Scientist: The target is a dehydratase from Eubacteriales: MNHFKFEDIKIGDEVEFSYEITEDKMNKFRDITGDINYLHNDAEYANKKGYPERVVYGMLTSSFLSTLAGVYMPGEYSLIHSVEINYIKPVFLSSSPLKIKAKVIEKEERFKQIELKYYITDKEDKKVCRGNMKIGFIKEE

The starting minibinder is: GDDDDDEDDFWNDKYDIFIIIRLFKTGQATAQVWDNDGNVTYYTFNPDIDPTPKEITEDEMLAIIAKNGKGKFFMGSDAYAKALAEYQ

Predicted complex (target, then binder):
Amino acid sequence: MNHFKFEDIKIGDEVEFSYEITEDKMNKFRDITGDINYLHNDAEYANKKGYPERVVYGMLTSSFLSTLAGVYMPGEYSLIHSVEINYIKPVFLSSSPLKIKAKVIEKEERFKQIELKYYITDKEDKKVCRGNMKIGFIKEE
Amino acid sequence: GDDDDDEDDFWNDKYDIFIIIRLFKTGQATAQVWDNDGNVTYYTFNPDIDPTPKEITEDEMLAIIAKNGKGKFFMGSDAYAKALAEYQ
């Protein structure tokens, strides 16, 4: 878990990490959210709708933005203020591992807030999700 | 080519295409093309008869899938080339 202070972060700083989407994570996301949609849970249904596999929940794919903020950039002192998310390609279990790549594009000194631009990519480094995050800092002590 | 822009476009919201092709044993194929905003267009073609994709509706794609049953999938920006190579 990183511990970047607002003052230590520079515009242009980059961070990345990889993660796996597994069947177990799909089941846990279903159990947490109640999203029982057949597109995510029934391979035959997904196949009939034109997909090779069950489609991963977009919000499961992007749920790791919480890890981006809370673990990587800035880490410990983060408090997410806003998240913009655009899902631009379907994700399958076979798309894993995924990767989040983020860059600091703005610092707001008045509110001690950073803005990240991010992409999520599949195992072939193709973009599946994009957006921005605005992240504040909680008191260090 | 890469004769115009600088080297690293990764942070650009440049247009990017994702293609799903389903090639059926009958020789017919369907394609789904996802644009950079998540919009989808649908196509059909036959590699053997006329490989030029013809735009169709989603309902037409689903009807083709229902009629043809099982098929083989090819994905990515090079999905069309992969599908042609597999068919031949």

Colleague: All structures and binding changes here are computational predictions, not experimental observations.

Scientist: What happens with G38V, in the binder's third strand?

Colleague: It is predicted to bind worse. Glycine only grazes target Y87 and I88, whereas valine rests against I88. Some contacts form elsewhere, but binder R22 loses a hydrogen bond to target N47. Making room for a branched side chain may shift the binder, and the starting design remains the incumbent.

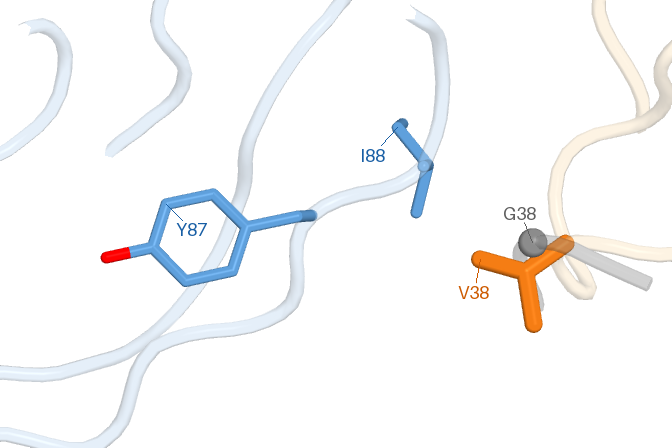
G38V beside target Y87 and I88, with the old residue gray, the new one orange and the target's residues blue. Throughout, dashed lines are the polar contacts of just the one model drawn; the text counts only contacts that most of the models share.

Scientist: And G38F together with W11M, in the binder's N-terminal loop?

Colleague: That variant underperforms in silico. Binder W11 lies against a broad target patch including K101, A102, K103, K117 and Y119, while methionine keeps only Y119. The new F38 reaches target N86 and I88. A slender chain probably cannot replace the wide indole ring, though either substitution could be responsible.

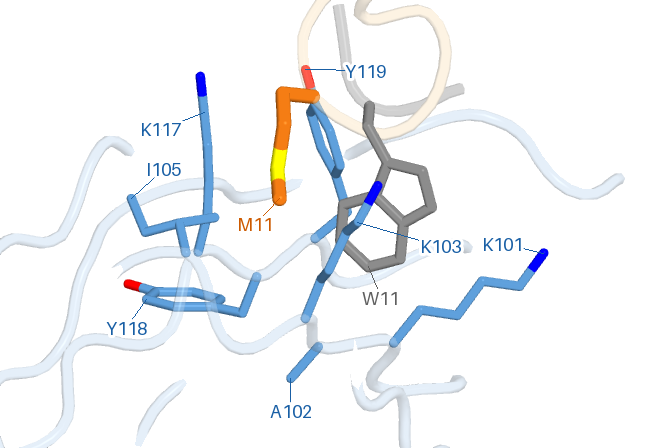
W11M among target residues including K101, K103, K117 and Y119.

Scientist: What about F10L with D13S, in that same loop?

Colleague: The pair is a predicted loss. Binder F10 touches target K101, Y119, T121 and K127, and leucine retains just Y119. Serine gives up D13's salt bridge to target K117 and its hydrogen bonding to Y119. Aromatic surface and charge pairing disappear together, so their costs cannot be separated.

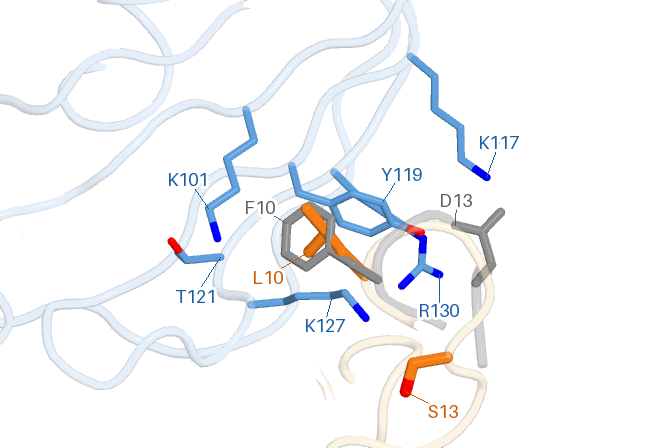
F10L and D13S with target K101, K117, Y119, T121, K127 and R130.

Scientist: How does F73Q, in the binder's fourth strand, fare?

Colleague: It is disfavored by the calculation. Phenylalanine sits against target Y51 and P52, but glutamine reaches only P52. Tyrosine and proline rings are good partners for an aromatic face, which a flexible polar amide probably imitates poorly.

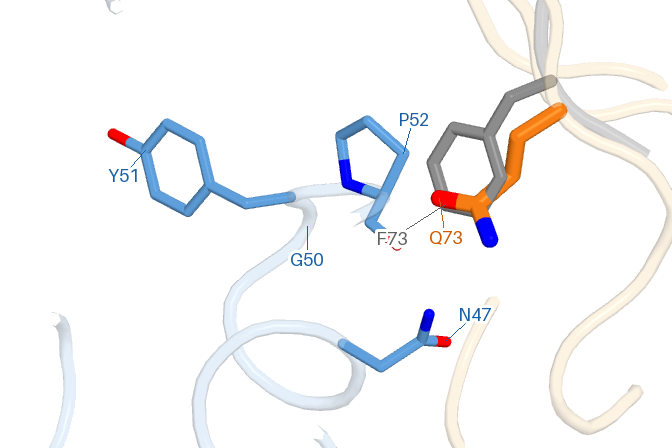
F73Q beside target N47, G50, Y51 and P52.

Scientist: Back in the third strand, what does G38L do?

Colleague: This is expected to be a weaker binder. Leucine makes fuller contact with target I88 than glycine does, but binder W34 leaves target Y51, and hydrogen bonds from binder N12 and R22 are lost. Every variant with a larger residue here underperforms, suggesting that bulk near I88 disturbs the fit elsewhere.

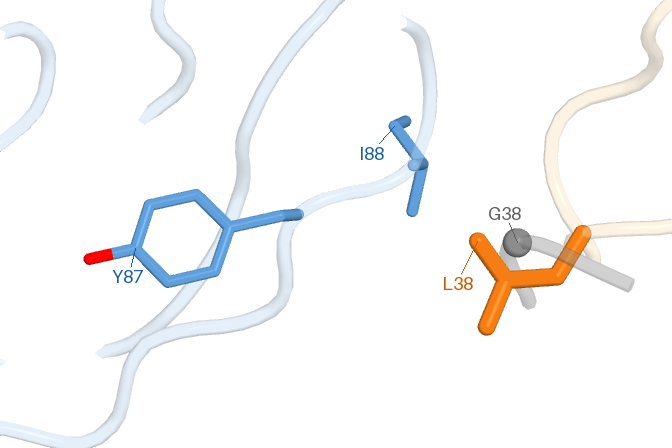
G38L next to target Y87 and I88.

Scientist: Suppose the loop substitution N36M is combined with F73L?

Colleague: The predicted loss is large. In the incumbent, N36 makes a backbone hydrogen bond to target R130, and F73 covers target Y51 and P52. The variant cannot be placed reliably on the target, so there are no new contacts to interpret, and neither substitution can be singled out.

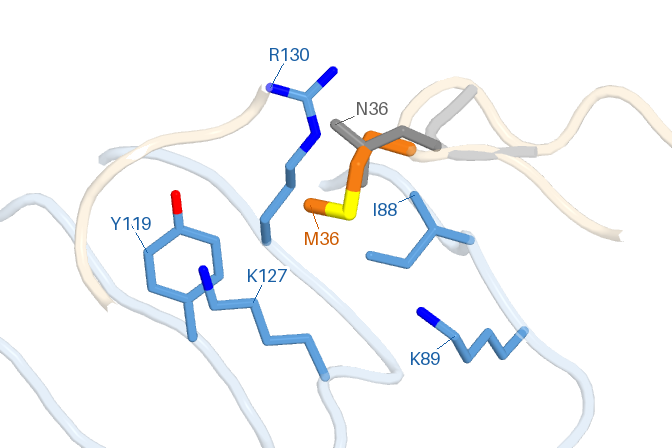
N36M with target I88, K89, Y119, K127 and R130.

Scientist: What does I17V, in the loop just before the binder's first strand, do?

Colleague: Predicted binding is essentially unchanged. Isoleucine and valine both make only glancing contact with target K89, so trimming the side chain appears to matter little. The incumbent keeps I17.

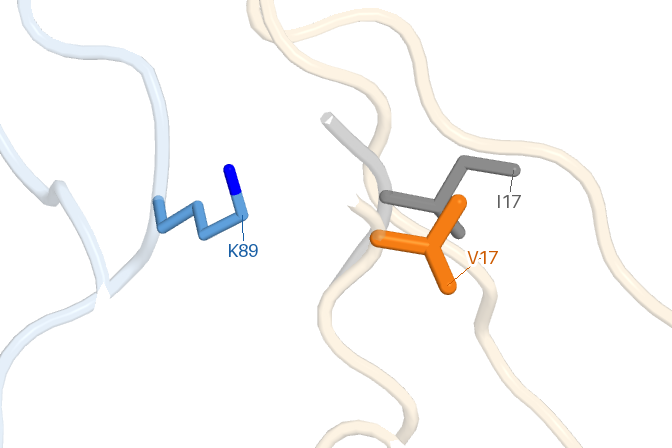
I17V beside target K89.

Scientist: And M61F, in the binder's first helix, with F73R?

Colleague: That is predicted to bind far worse, and no trustworthy bound arrangement emerges. Binder M61 originally just skims target K49 and G50. Putting a charged arginine where binder F73 meets the rings of target Y51 and P52 is a plausible cause, but the bulkier helix residue could also contribute. The starting design is still the incumbent.

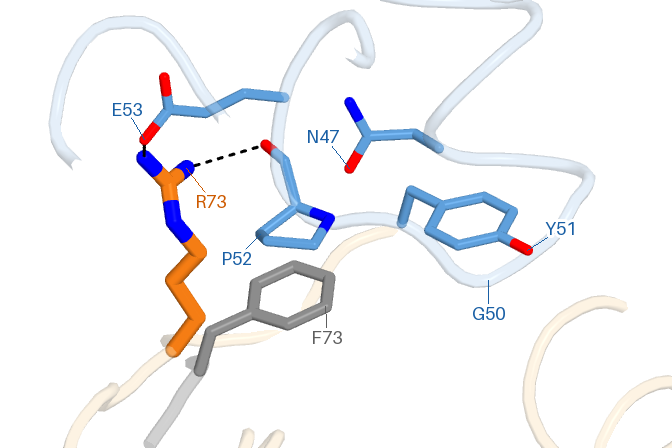
F73R with target N47, G50, Y51, P52 and E53.

Scientist: What comes of Y15D, in the N-terminal loop?

Colleague: It outperforms in silico and becomes the incumbent. Tyrosine has no lasting contact with the target, while aspartate lies against target K127, and neighboring binder D16 gains a salt bridge to target K126. A small acidic residue plausibly suits this lysine-rich loop better than a bulky ring without a partner.

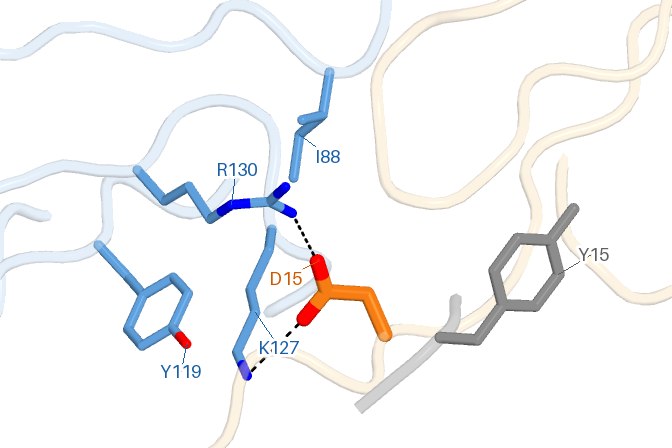
Y15D near target I88, Y119, K127 and R130, with the old binder laid onto the new pose.

Scientist: On that background, what does Q32N do in the second strand?

Colleague: It is predicted to bind worse. Glutamine hydrogen-bonds to the backbone of target G50, which asparagine hardly reaches. The amide is the same, but its tether is a carbon shorter, so reach is the likely problem. Binder D15 also loses its contact with target K127.

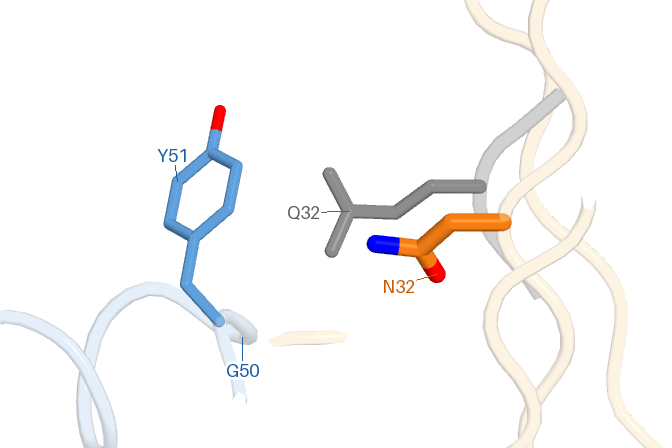
Q32N beside target G50 and Y51.

Scientist: What if Q32N comes with D6S, near the binder's N terminus?

Colleague: The calculation disfavors that pair. Neither aspartate nor serine at binder position 6 engages the target consistently. The bond to target G50 and the binder D15 contact with target K127 vanish again, and although binder I20 gains target P52 and F92, that apparently does not compensate.

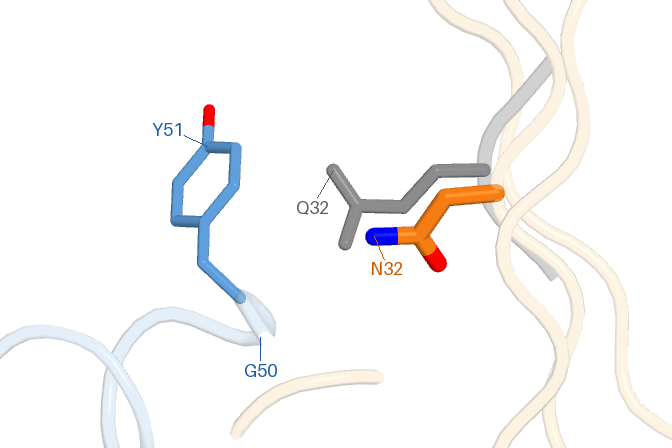
Q32N, from the variant with D6S, near target G50 and Y51.

Scientist: And Q32N with D3S, further out along that tail?

Colleague: This too is expected to be a weaker binder. Position 3 has no stable target partner before or after, and asparagine again misses the bond to target G50. The result resembles Q32N alone, giving no sign that removing this tail charge helps.

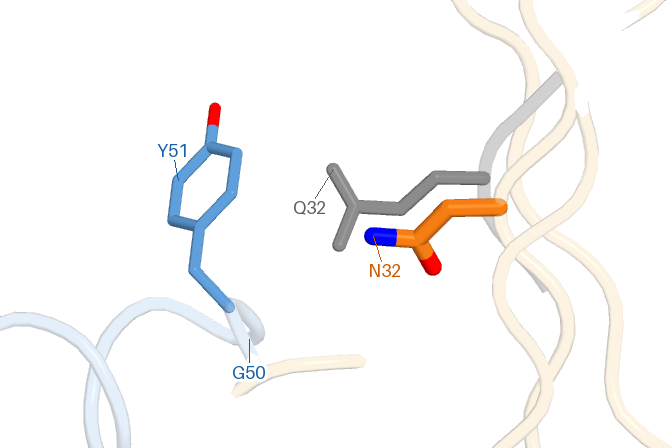
Q32N, from the variant with D3S, near target G50 and Y51.

Scientist: How about Q32N with the binder loop substitution D48E?

Colleague: It underperforms by a wide margin in silico. Besides the missing bond to target G50, binder F10 leaves target T121 and K127 and picks up K103. The loss exceeds that of Q32N alone, implicating D48E in this background, but neither acid holds a target contact, so the mechanism is unclear.

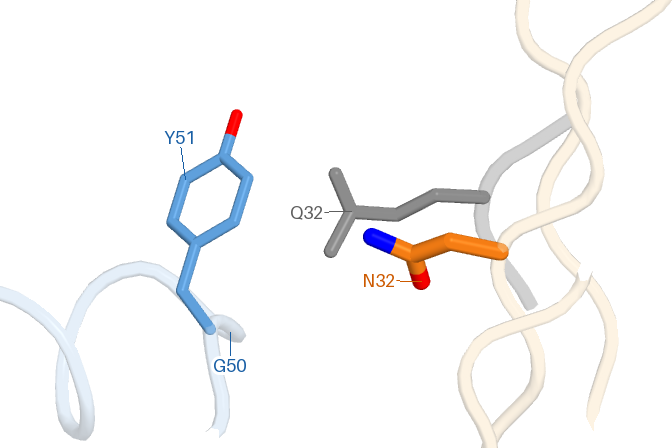
Q32N, from the variant with D48E, near target G50 and Y51.

Scientist: And Q32N with P47A, in that same binder loop?

Colleague: That gives a predicted loss. Neither proline nor alanine has a persistent target partner, while hydrogen bonds from binder Q32 to target G50 and from binder R22 to target N47 are lost. The shortened amide is the common thread, and the incumbent keeps Q32.

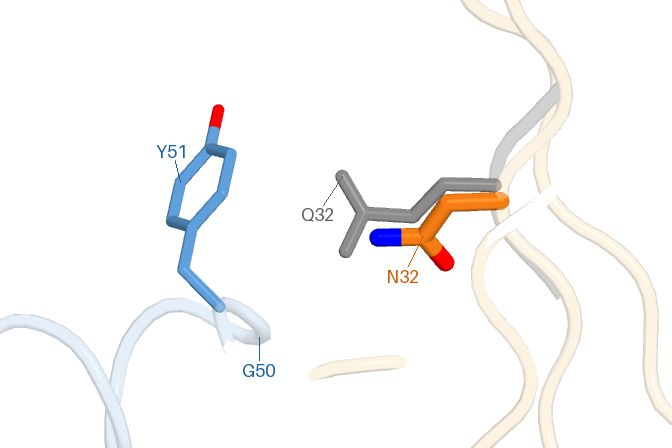
Q32N, from the variant with P47A, near target G50 and Y51.

Scientist: What about E7R in the tail, with F18L in the first strand?

Colleague: The pair is favored by the calculation, and both join Y15D in the incumbent. Leucine keeps phenylalanine's contacts with target K89 and P90, so a ring seems unnecessary there. Position 7 has no regular target contact either way. Binder D16 forms a salt bridge to target K89 and engages target K127, while binder F10 withdraws from T121 and K127. That rearrangement may explain the gain, but neither substitution can take the credit alone.

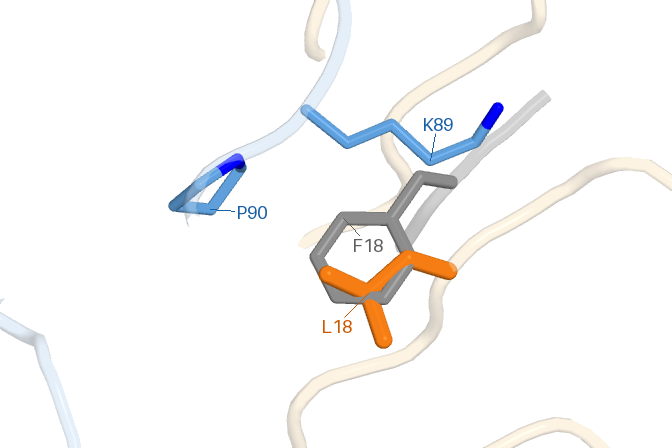
F18L against target K89 and P90.

Scientist: How does F73L fare as a single substitution?

Colleague: It is expected to be a much weaker binder. F73 now spans target G50, Y51 and P52, whereas leucine touches only P52. Binder W34 gains contact with Y51 without rescuing the variant. Being hydrophobic is apparently insufficient here, and along with the glutamine and arginine variants, this points to a need for the broad, flat ring.

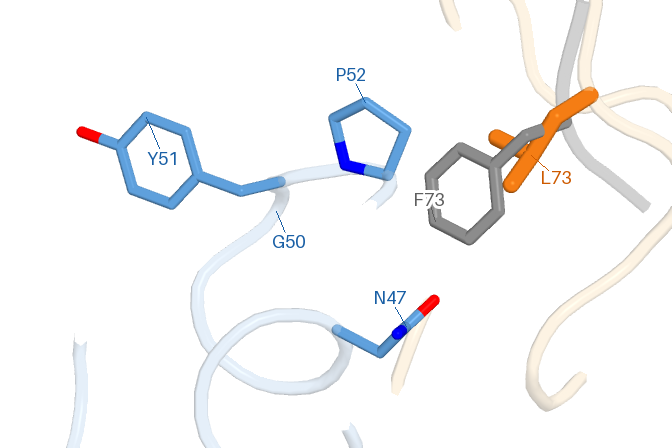
F73L beside target N47, G50, Y51 and P52.

Scientist: What do D15M and G76F, both in binder loops, do together?

Colleague: They are strongly disfavored by the calculation. Position 15, which now makes a backbone hydrogen bond to target K126, keeps that bond but loses its charge. G76 lightly brushes target E124, phenylalanine finds no stable partner, and binder S77 loses its backbone hydrogen bond to E124. Either weaker attraction to the lysines or the loss of glycine's flexibility could account for it.

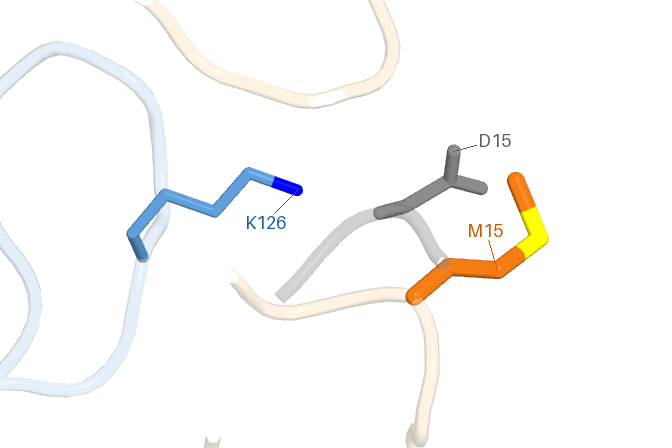
D15M next to target K126.

Scientist: And R22Q, in the first strand?

Colleague: That is a predicted gain, and it is carried forward. Arginine's hydrogen bond to the backbone of target N47 goes, and glutamine only skirts target G50. However, binder K70 now touches and hydrogen-bonds to N47, and binder I65 settles against target K48. The benefit looks indirect: removing a long, positive side chain may let these residues approach the target's lysine-bearing helix.

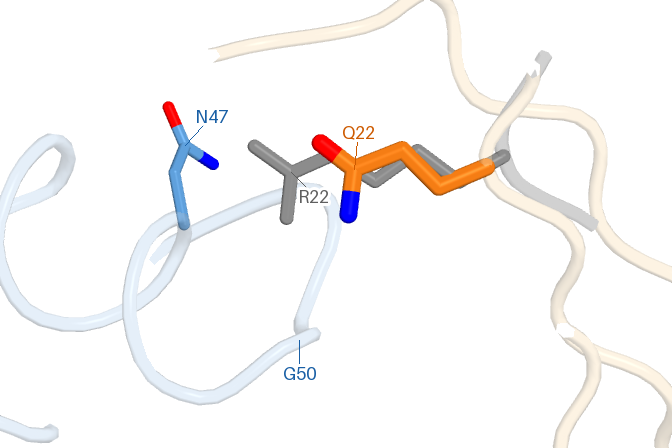
R22Q near target N47 and G50.

Scientist: Which design comes out best overall?

Colleague: The one carrying E7R, Y15D, F18L and R22Q. It is predicted to bind far better than the start, with a confidently modelled interface. Its sequence is: GDDDDDRDDFWNDKDDILIIIQLFKTGQATAQVWDNDGNVTYYTFNPDIDPTPKEITEDEMLAIIAKNGKGKFFMGSDAYAKALAEYQ

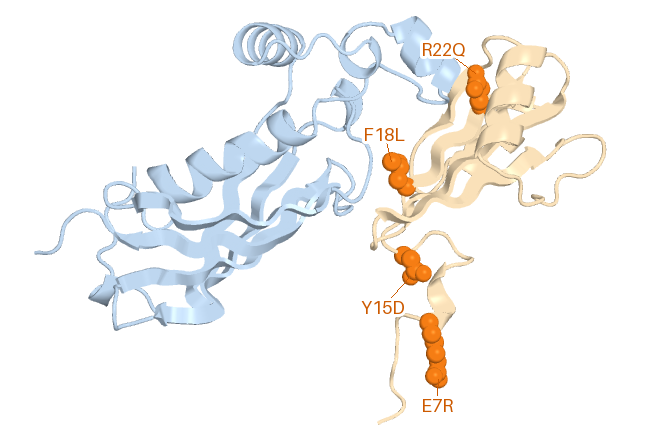
The final complex, with the target pale blue, the binder pale orange and the side chains that differ from the start as orange spheres.

Scientist: So what does this target want from a binder?

Colleague: Around target G50, Y51 and P52, the predictions favor phenylalanine at binder position 73 and a glutamine at 32, long enough to reach the backbone. Hydrophobic residues fill out the modelled interface: binder I20 and M75 meet target P52 and F92, while binder L18 and W34 meet target K89 and P90. Of those, only position 18 is varied, and leucine serves there.

The predictions also favor acidic residues facing the target's basic ones, with binder D15 and D16 near target K126 and K127, and binder D37 paired with target R130. Glutamine is preferred to arginine at binder position 22, with binder L62, I65 and K70 lining target N47 to K49.

The calculations discourage replacing binder F73, shortening Q32, adding bulk at G38, or combining D15M with G76F. Variants altering binder F10, W11 or D13 also underperform, but those residues are absent from the final modelled interface, so their importance is less certain.